# Tuning a minibinder along a strand of aspartate 1-decarboxylase

A loop valine sits beside a short strand on aspartate 1-decarboxylase from Desulfovibrio, offering a nonpolar foothold among polar neighbours. An 89-residue minibinder is modelled against this site, pairing its third strand with the target's strand, backbone to backbone. Every structure and binding outcome described here is computed, not measured.

Target sequence: MERKEVTHMLVGVQPQGQGTIRVVGAKLHGIVVTESKLNYHGSITIDTDILEAARLLPLEYVYIWNKHSGSRIETYVLPGPRGSGVVCLNGAAARTCQVGDEIIVASSREIPVSDYHDGFSCRVLTFDQSGELPNRVAEKLEYRVAAKDDGTEFVIMDMATGQEWIG

Starting binder: GLEELLLEKLEELKEELKNFMGFKLKIEAEPFRPNKLGIRVKNENLDTARFFLVDLRKIKSKKDVDAAVAKQKQKIKAWVEKTAEEANQ

This is the structural model for those sequences.
């Protein structure tokens, strides 16, 4: 049996102290812009099913990275129709992206260092554009970290199979 | 082939719809992933845009080309009508 190891151990590197650490909350990797409305309040409207799969909350701030232009902006998320595949850039965000562009959407969270130590995970989604509607979730991945006796463990899990993701 | 015929018919559709409901509509078609054609429609008066897809795998005949164009025409018209209604509210 051939197995590709995706678990990493960062030896001697562990979260320490009090306070908070800023981490990735959720990531939509390679989602396609389906609509834009320049004359609306700044936001990004995303299919509610996609938001649920990523555990992104309505009104949560996200960064948007445009793979085509290299631009990066920040705005907040609004829920859109379930099953539509909608990704609509509203307001000033619409000036940085063209419909049809492939983007990355990522949230961040500030969490107590103790929460990181005890175990933290975020959802990363990838997308398939082969169907009739855009933006079908292809992979639902969970990036997991936890402190261990001698360092920090990092692993990626494929949530559909329950197995480590090997790429 | 059939893809060339589709593009030709879409050029005709662009001309047909360029002033639909009195709006300036800019319509562009381009390859999008294997087996897909992407159609960008921009309403220049309202500064809105939407991306539509044609699945090239479903086009096996001239009849399929005509059906795909008719389907996209109806989708574009419906979108323009909806956005026009939203703009008046």
């Amino acid at each position: 049996m051939e197995r590709k190891e995706v678990t990493h151990m960062l030896v001697g590197v562990q979260p320490q102290g009090q306070g908070t650490i800023r981490v990735v909350g959720a990531k939509l990797h390679g989602i396609v812009v389906t609509e834009s409305k320049l004359n609306y309040h700044g936001s990004i409207t995303i299919d509610t099913d996609i938001l649920e799969a990523a555990r992104l909350l309505p009104l949560e701030y996200v960064y948007i990275w445009n793979k085509h232009s290299g631009s990066r902006i920040e705005t907040y998320v609004l829920p859109g129709p379930r099953g539509s595949g909608v990704v609509c850039l509203n307001g000033a965000a619409a000036r940085t992206c063209q419909v049809g562009d492939e983007i990355i959407v990522a949230s961040s969270r500030e969490i107590p260092v103790s929460d990181y130590h005890d175990g933290f995970s975020c959802r990363v989604l990838t997308f398939d554009q082969s169907g009739e509607l855009p933006n079908r979730v292809a992979e639902k991945l969970e990036y997991r970290v936890a402190a261990k006796d001698d360092g920090t463990e990092f692993v990626i899990m494929d949530m559909a199979t329950g197995q480590e993701w090997i790429g | 082939g059939l893809e060339e015929l589709l593009l030709e018919k879409l050029e005709e559709l662009k001309e047909e719809l360029k002033n639909f409901m009195g709006f300036k509509l800019k319509i562009e078609a381009e390859p999008f992933r294997p087996n897909k054609l992407g159609i960008r429609v921009k309403n220049e008066n309202l500064d809105t845009a939407r991306f539509f897809l044609v699945d090239l795998r479903k086009i096996k005949s001239k009849k399929d080309v005509d059906a795909a164009v008719a389907k996209q025409k109806q989708k574009i018209k419906a979108w323009v009508e909806k956005t026009a209604e939203e703009a008046n509210q």

Each mutant is made from the best design so far, the incumbent, and compared with it. All changes are in the binder.

## Around the valine loop

Q: Binder Arg40, on the second strand, rests against target Gln98 and Val99. What does R40K do?

A: Computed binding holds steady, and the starting design stays. Lysine keeps the Val99 contact but gives up Gln98, which suggests that touching Gln98 matters little.

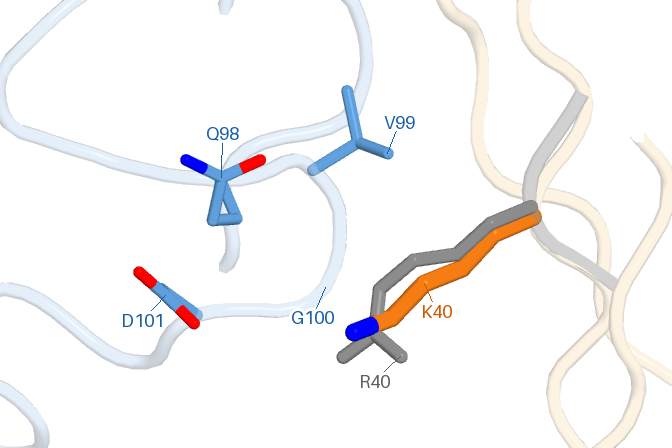
R40K beside target Gln98 and Val99, with the old side chain gray, the new one orange and target residues blue. Here and below, any dashes link polar atoms that lie close in one sampled model; the text goes by what most predictions agree on, which may be fewer bonds.

Q: Binder Ala49, on the third strand, shares a backbone hydrogen bond with target Ser36 and touches Val99. How does A49M fare?

A: It scores below the incumbent. Methionine keeps both interactions, so the contacts do not explain the drop.

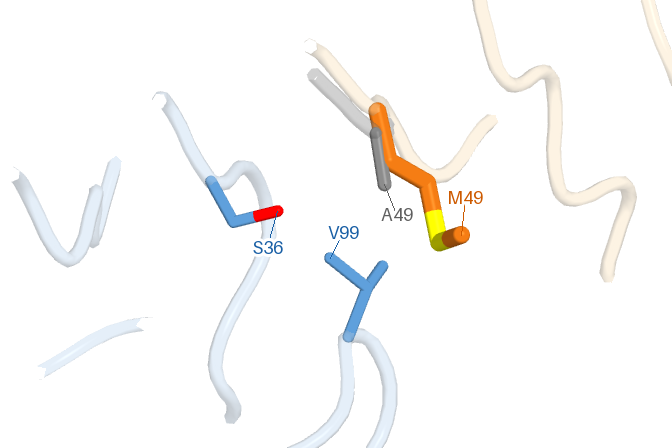
A49M near target Ser36 and Val99.

Q: Binder Phe51, on the third strand, lies against target Val32, Thr34, Val99 and Gly100 and pairs with the Thr34 backbone. What if it changes along with Arg40, in R40K/F51L?

A: Computed binding goes up, and this mutant becomes the incumbent. Leu51 retains only the Thr34 and Val99 interactions, while Lys40 adds a hydrogen bond to the Val99 backbone. Binder Pro34 now meets target Gln129 and Ser130, and Ala49 leaves Val99. Since R40K alone is neutral, F51L probably drives the gain, alone or with the lysine, perhaps by letting the binder settle differently.

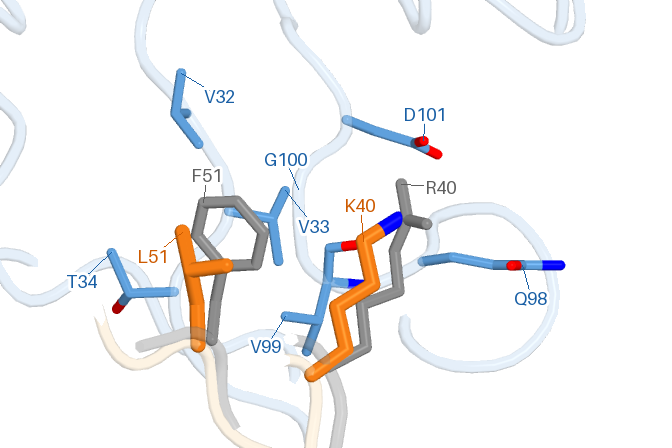
R40K/F51L among target Val32, Thr34, Gln98, Val99 and Gly100.

## The sheet and its flanks

Q: Binder Phe32, on the first strand, covers target Val32 and Gln129. What follows from F32N?

A: The change is predicted to diminish binding. Asparagine makes no lasting target contact, and the Pro34 contacts and Lys40 hydrogen bond vanish too. A small polar group probably cannot replace the ring against a nonpolar valine.

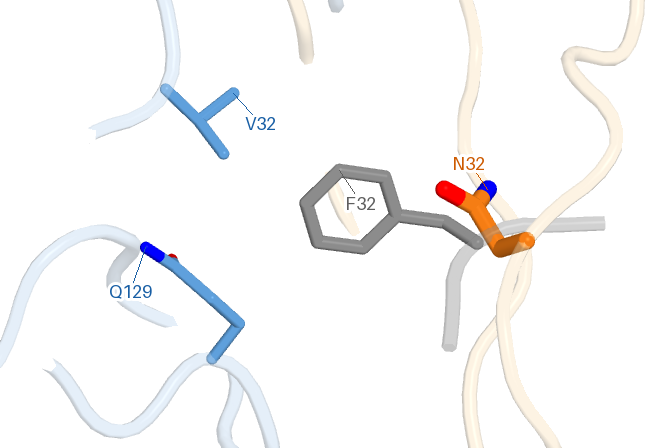
F32N beside target Val32 and Gln129.

Q: Binder Ala49 pairs with target Ser36, and Trp79, on the binder's second helix, hydrogen-bonds to target Glu35. Where does A49L/W79E land?

A: It scores below the incumbent. Leu49 keeps the pairing and reaches Val99, but Glu79 puts a negative charge near Glu35. The Pro34 contacts disappear, as does a salt bridge from binder Glu86 to target Lys37. Repulsion is a plausible cause, though neither change is tested alone.

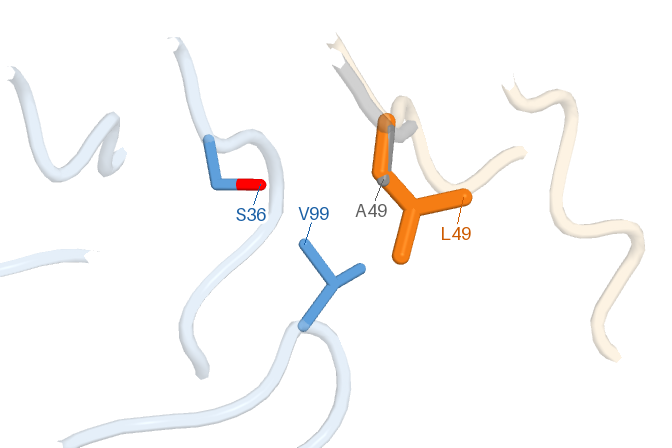
A49L near target Ser36 and Val99.

Q: Binder Arg50 leans on target Glu35 from the middle of the third strand. What happens with R50P?

A: Computed binding goes down sharply, and no reliable bound arrangement emerges. Proline lacks a backbone amide hydrogen and restricts the chain's shape, so it likely distorts the pairing strand.

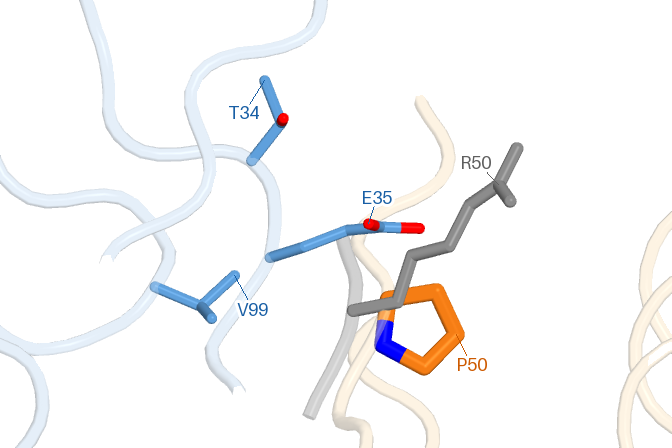
R50P with target Thr34, Glu35 and Val99.

Q: Binder Phe23 sits in a loop with no consistent target contact. Does F23Q matter?

A: The mutant scores level with the incumbent and is not kept. Glutamine also stays clear of the target, which probably explains the tolerance.

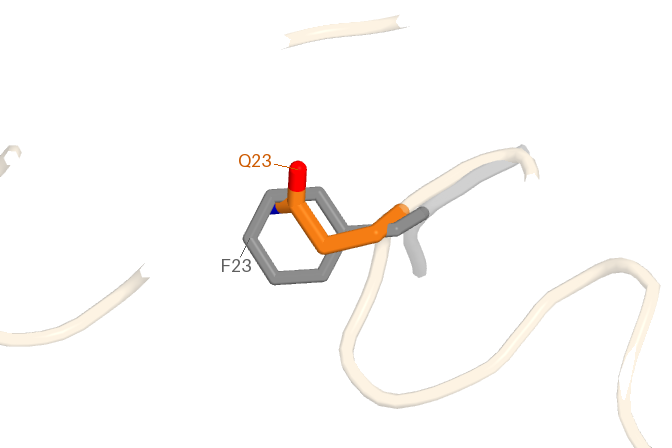
F23Q, with no target residue near enough to draw.

Q: Binder Glu86, on the second helix, forms a salt bridge with target Lys37. What is the effect of E86Y?

A: Computed binding goes down. The new ring only grazes target Tyr40, and a salt bridge between binder Lys71 and target Glu132 is also lost. A neutral ring seems a poor substitute for the charge facing Lys37.

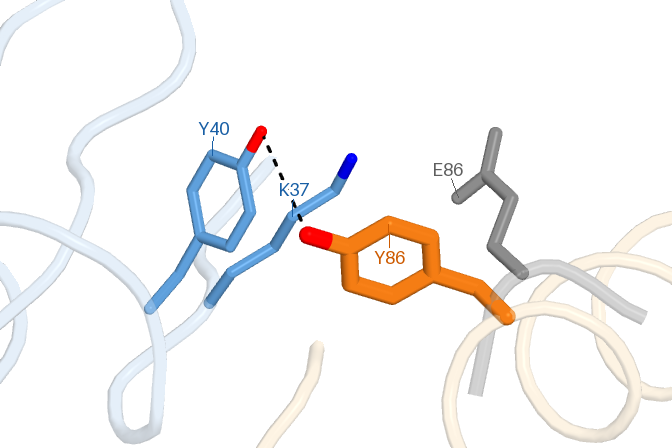
E86Y near target Lys37 and Tyr40.

Q: Binder Lys40 touches target Val99 and hydrogen-bonds to its backbone. How does K40Y compare?

A: It is predicted to boost binding and is carried forward. Tyrosine lies against Val99 without the hydrogen bond. Binder Arg33 gains contact with target Gln129, while Pro34 loses its contacts and Leu51 leaves Val99. A broad ring may cover the valine better than a flexible, charged chain does.

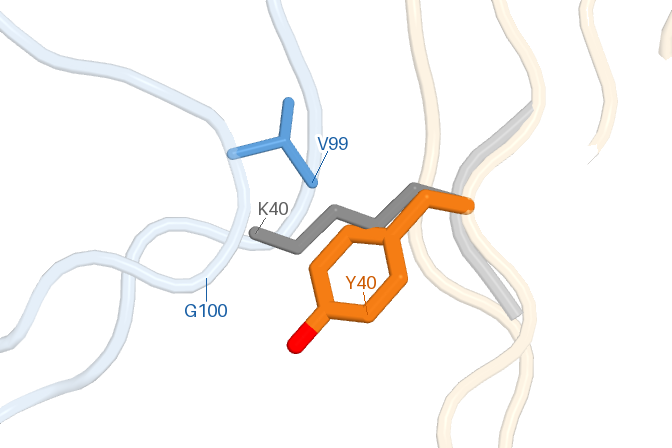
K40Y beside target Val99 and Gly100.

Q: Binder Arg33, on the first strand, forms a salt bridge with target Glu102 and touches Gln129, while binder Tyr40 covers target Val99. What does R33K/Y40R bring?

A: This pair scores below the incumbent. Lys33 loses the bridge and only brushes Gln129, while Arg40 touches Gln98 and Val99 and bonds to the latter's backbone. The Pro34 contacts return and binder Lys36 bonds to target Ser130, but binder Glu86 loses a hydrogen bond to target Tyr40. The missing bridge, the missing ring or both could be responsible.

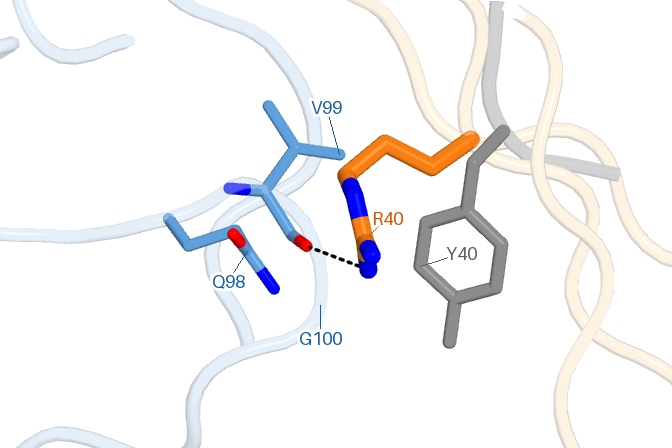
Y40R near target Gln98, Val99 and Gly100.

## The Gln129 to Pro134 loop and the binder's helices

Q: Binder Leu53, on the third strand, nestles against target Pro134. What comes of L53K?

A: Computed binding goes down steeply. Lysine still reaches Pro134, but Leu51 stops packing against target Thr34. Binder Lys36 shifts a hydrogen bond from target Gln129 to Ser130, and binder Lys75 gains a salt bridge with target Glu132. The likely cost is placing a charge against proline's nonpolar ring.

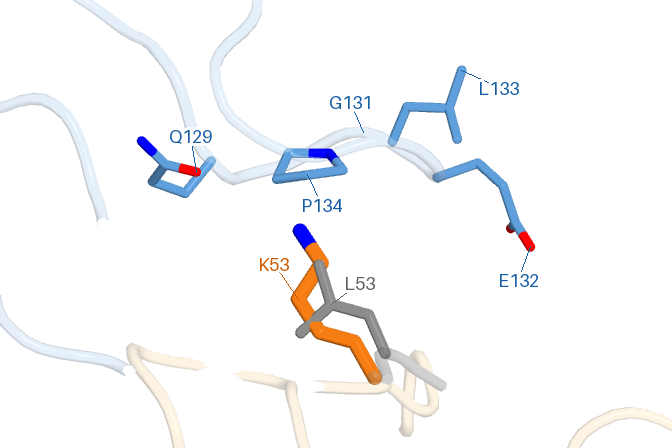
L53K beside target Glu132, Leu133 and Pro134.

Q: Binder Leu7, on the first helix, has no stable contact with the target. What about L7I?

A: Computed binding is essentially unchanged, so leucine stays. Isoleucine makes no steady contact either, and is presumably similar enough to fill the same role.

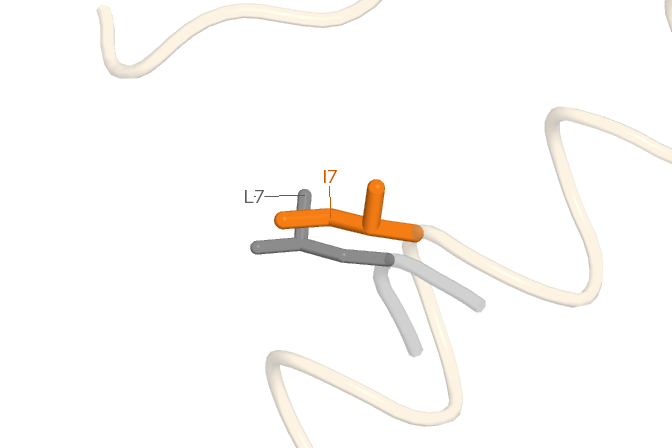
L7I, with no target residue close enough to show.

Q: Binder Leu53 touches target Pro134, while binder Glu86 bonds to target Lys37 and Tyr40. How does L53E/E86M turn out?

A: It is predicted to diminish binding greatly, leaving no trustworthy model of the complex. A charge at position 53 and the loss of one at 86 both echo earlier setbacks, but their shares cannot be separated.

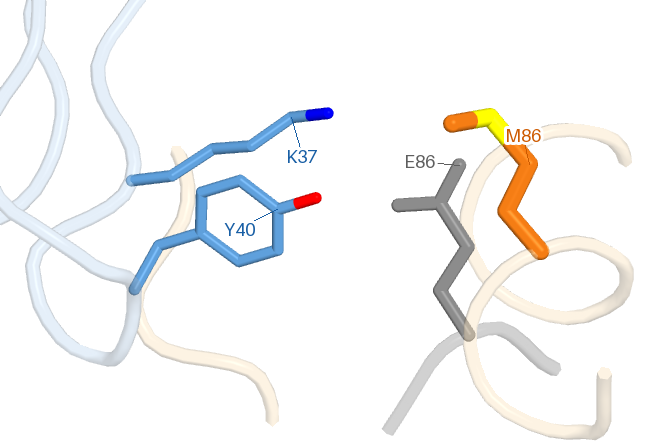
E86M near target Lys37 and Tyr40.

Q: Binder Lys36, on the second strand, hydrogen-bonds to the backbones of target Gln129 and Gly131. What does K36I do?

A: The mutant scores above the incumbent and replaces it. Isoleucine fits against target Ser130 and Gly131. Binder Leu53 and Asp55 now touch target Glu132, with Asp55 adding a backbone hydrogen bond, while Phe32 leaves Gln129. Isoleucine's branched shape suits strands and may seat this loop more snugly, outweighing the lost hydrogen bonds.

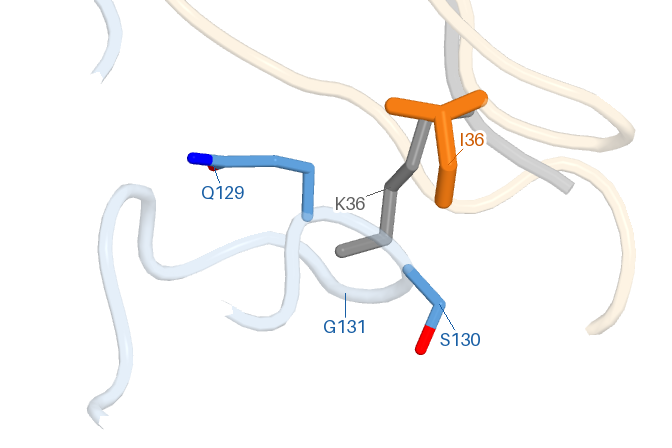
K36I beside target Gln129, Ser130 and Gly131.

## The middle of the paired strand

Q: Binder Ala49 now meets the target only through its backbone bond to Ser36. How does A49H fare?

A: It scores about even with the incumbent, and alanine stays. Histidine keeps the bond and adds contact with target Val99. Size alone therefore seems not to explain the methionine result, although the surrounding design now differs.

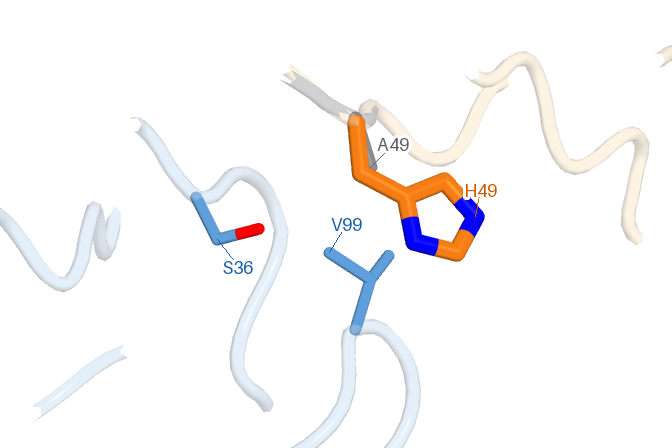
A49H near target Ser36 and Val99.

Q: Binder Arg50 still leans on target Glu35. What happens with R50A?

A: Computed binding hardly moves, and the change is not kept. Alanine only skims target Thr34, Glu35 and Val99. The arginine side chain appears dispensable, supporting the idea that proline's penalty comes from the backbone.

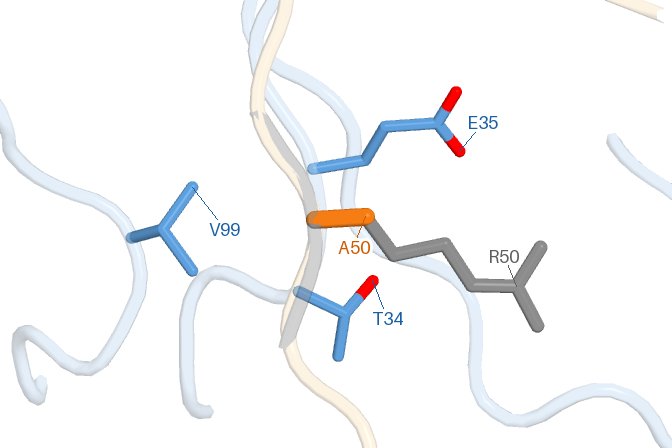
R50A with target Thr34, Glu35 and Val99.

## The whole interface

The best design carries K36I/R40Y/F51L relative to the start. It scores far above that design, and its interface is predicted with confidence.

Final binder: GLEELLLEKLEELKEELKNFMGFKLKIEAEPFRPNILGIYVKNENLDTARLFLVDLRKIKSKKDVDAAVAKQKQKIKAWVEKTAEEANQ

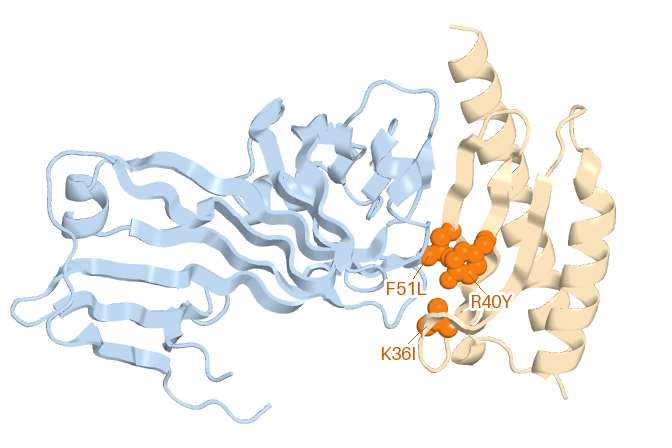
The final complex, with the target pale blue, the binder pale orange and side chains that differ from the start as orange spheres.

The predictions favor an unbroken binder strand whose positions 47, 49 and 51 pair with the backbones of target Leu38, Ser36 and Thr34. Alanine suffices at 49 and 50, and leucine appears preferable to phenylalanine at 51.

Around that strand, they favor nonpolar or aromatic binder side chains: Phe32 on target Val32, Ile36 on target Ser130 and Gly131, Tyr40 on target Val99, and Leu53 on target Pro134. Among polar contacts, they support keeping binder Glu86 opposite target Lys37. Binder Arg33 facing target Glu102 and binder Trp79 facing target Glu35 also look worth keeping, though that evidence comes only from paired changes.

By the same predictions, a binder should avoid proline at 50 and a charge at 53 above all, along with asparagine at 32, methionine at 49, tyrosine at 86 and probably an acidic side chain beside target Glu35.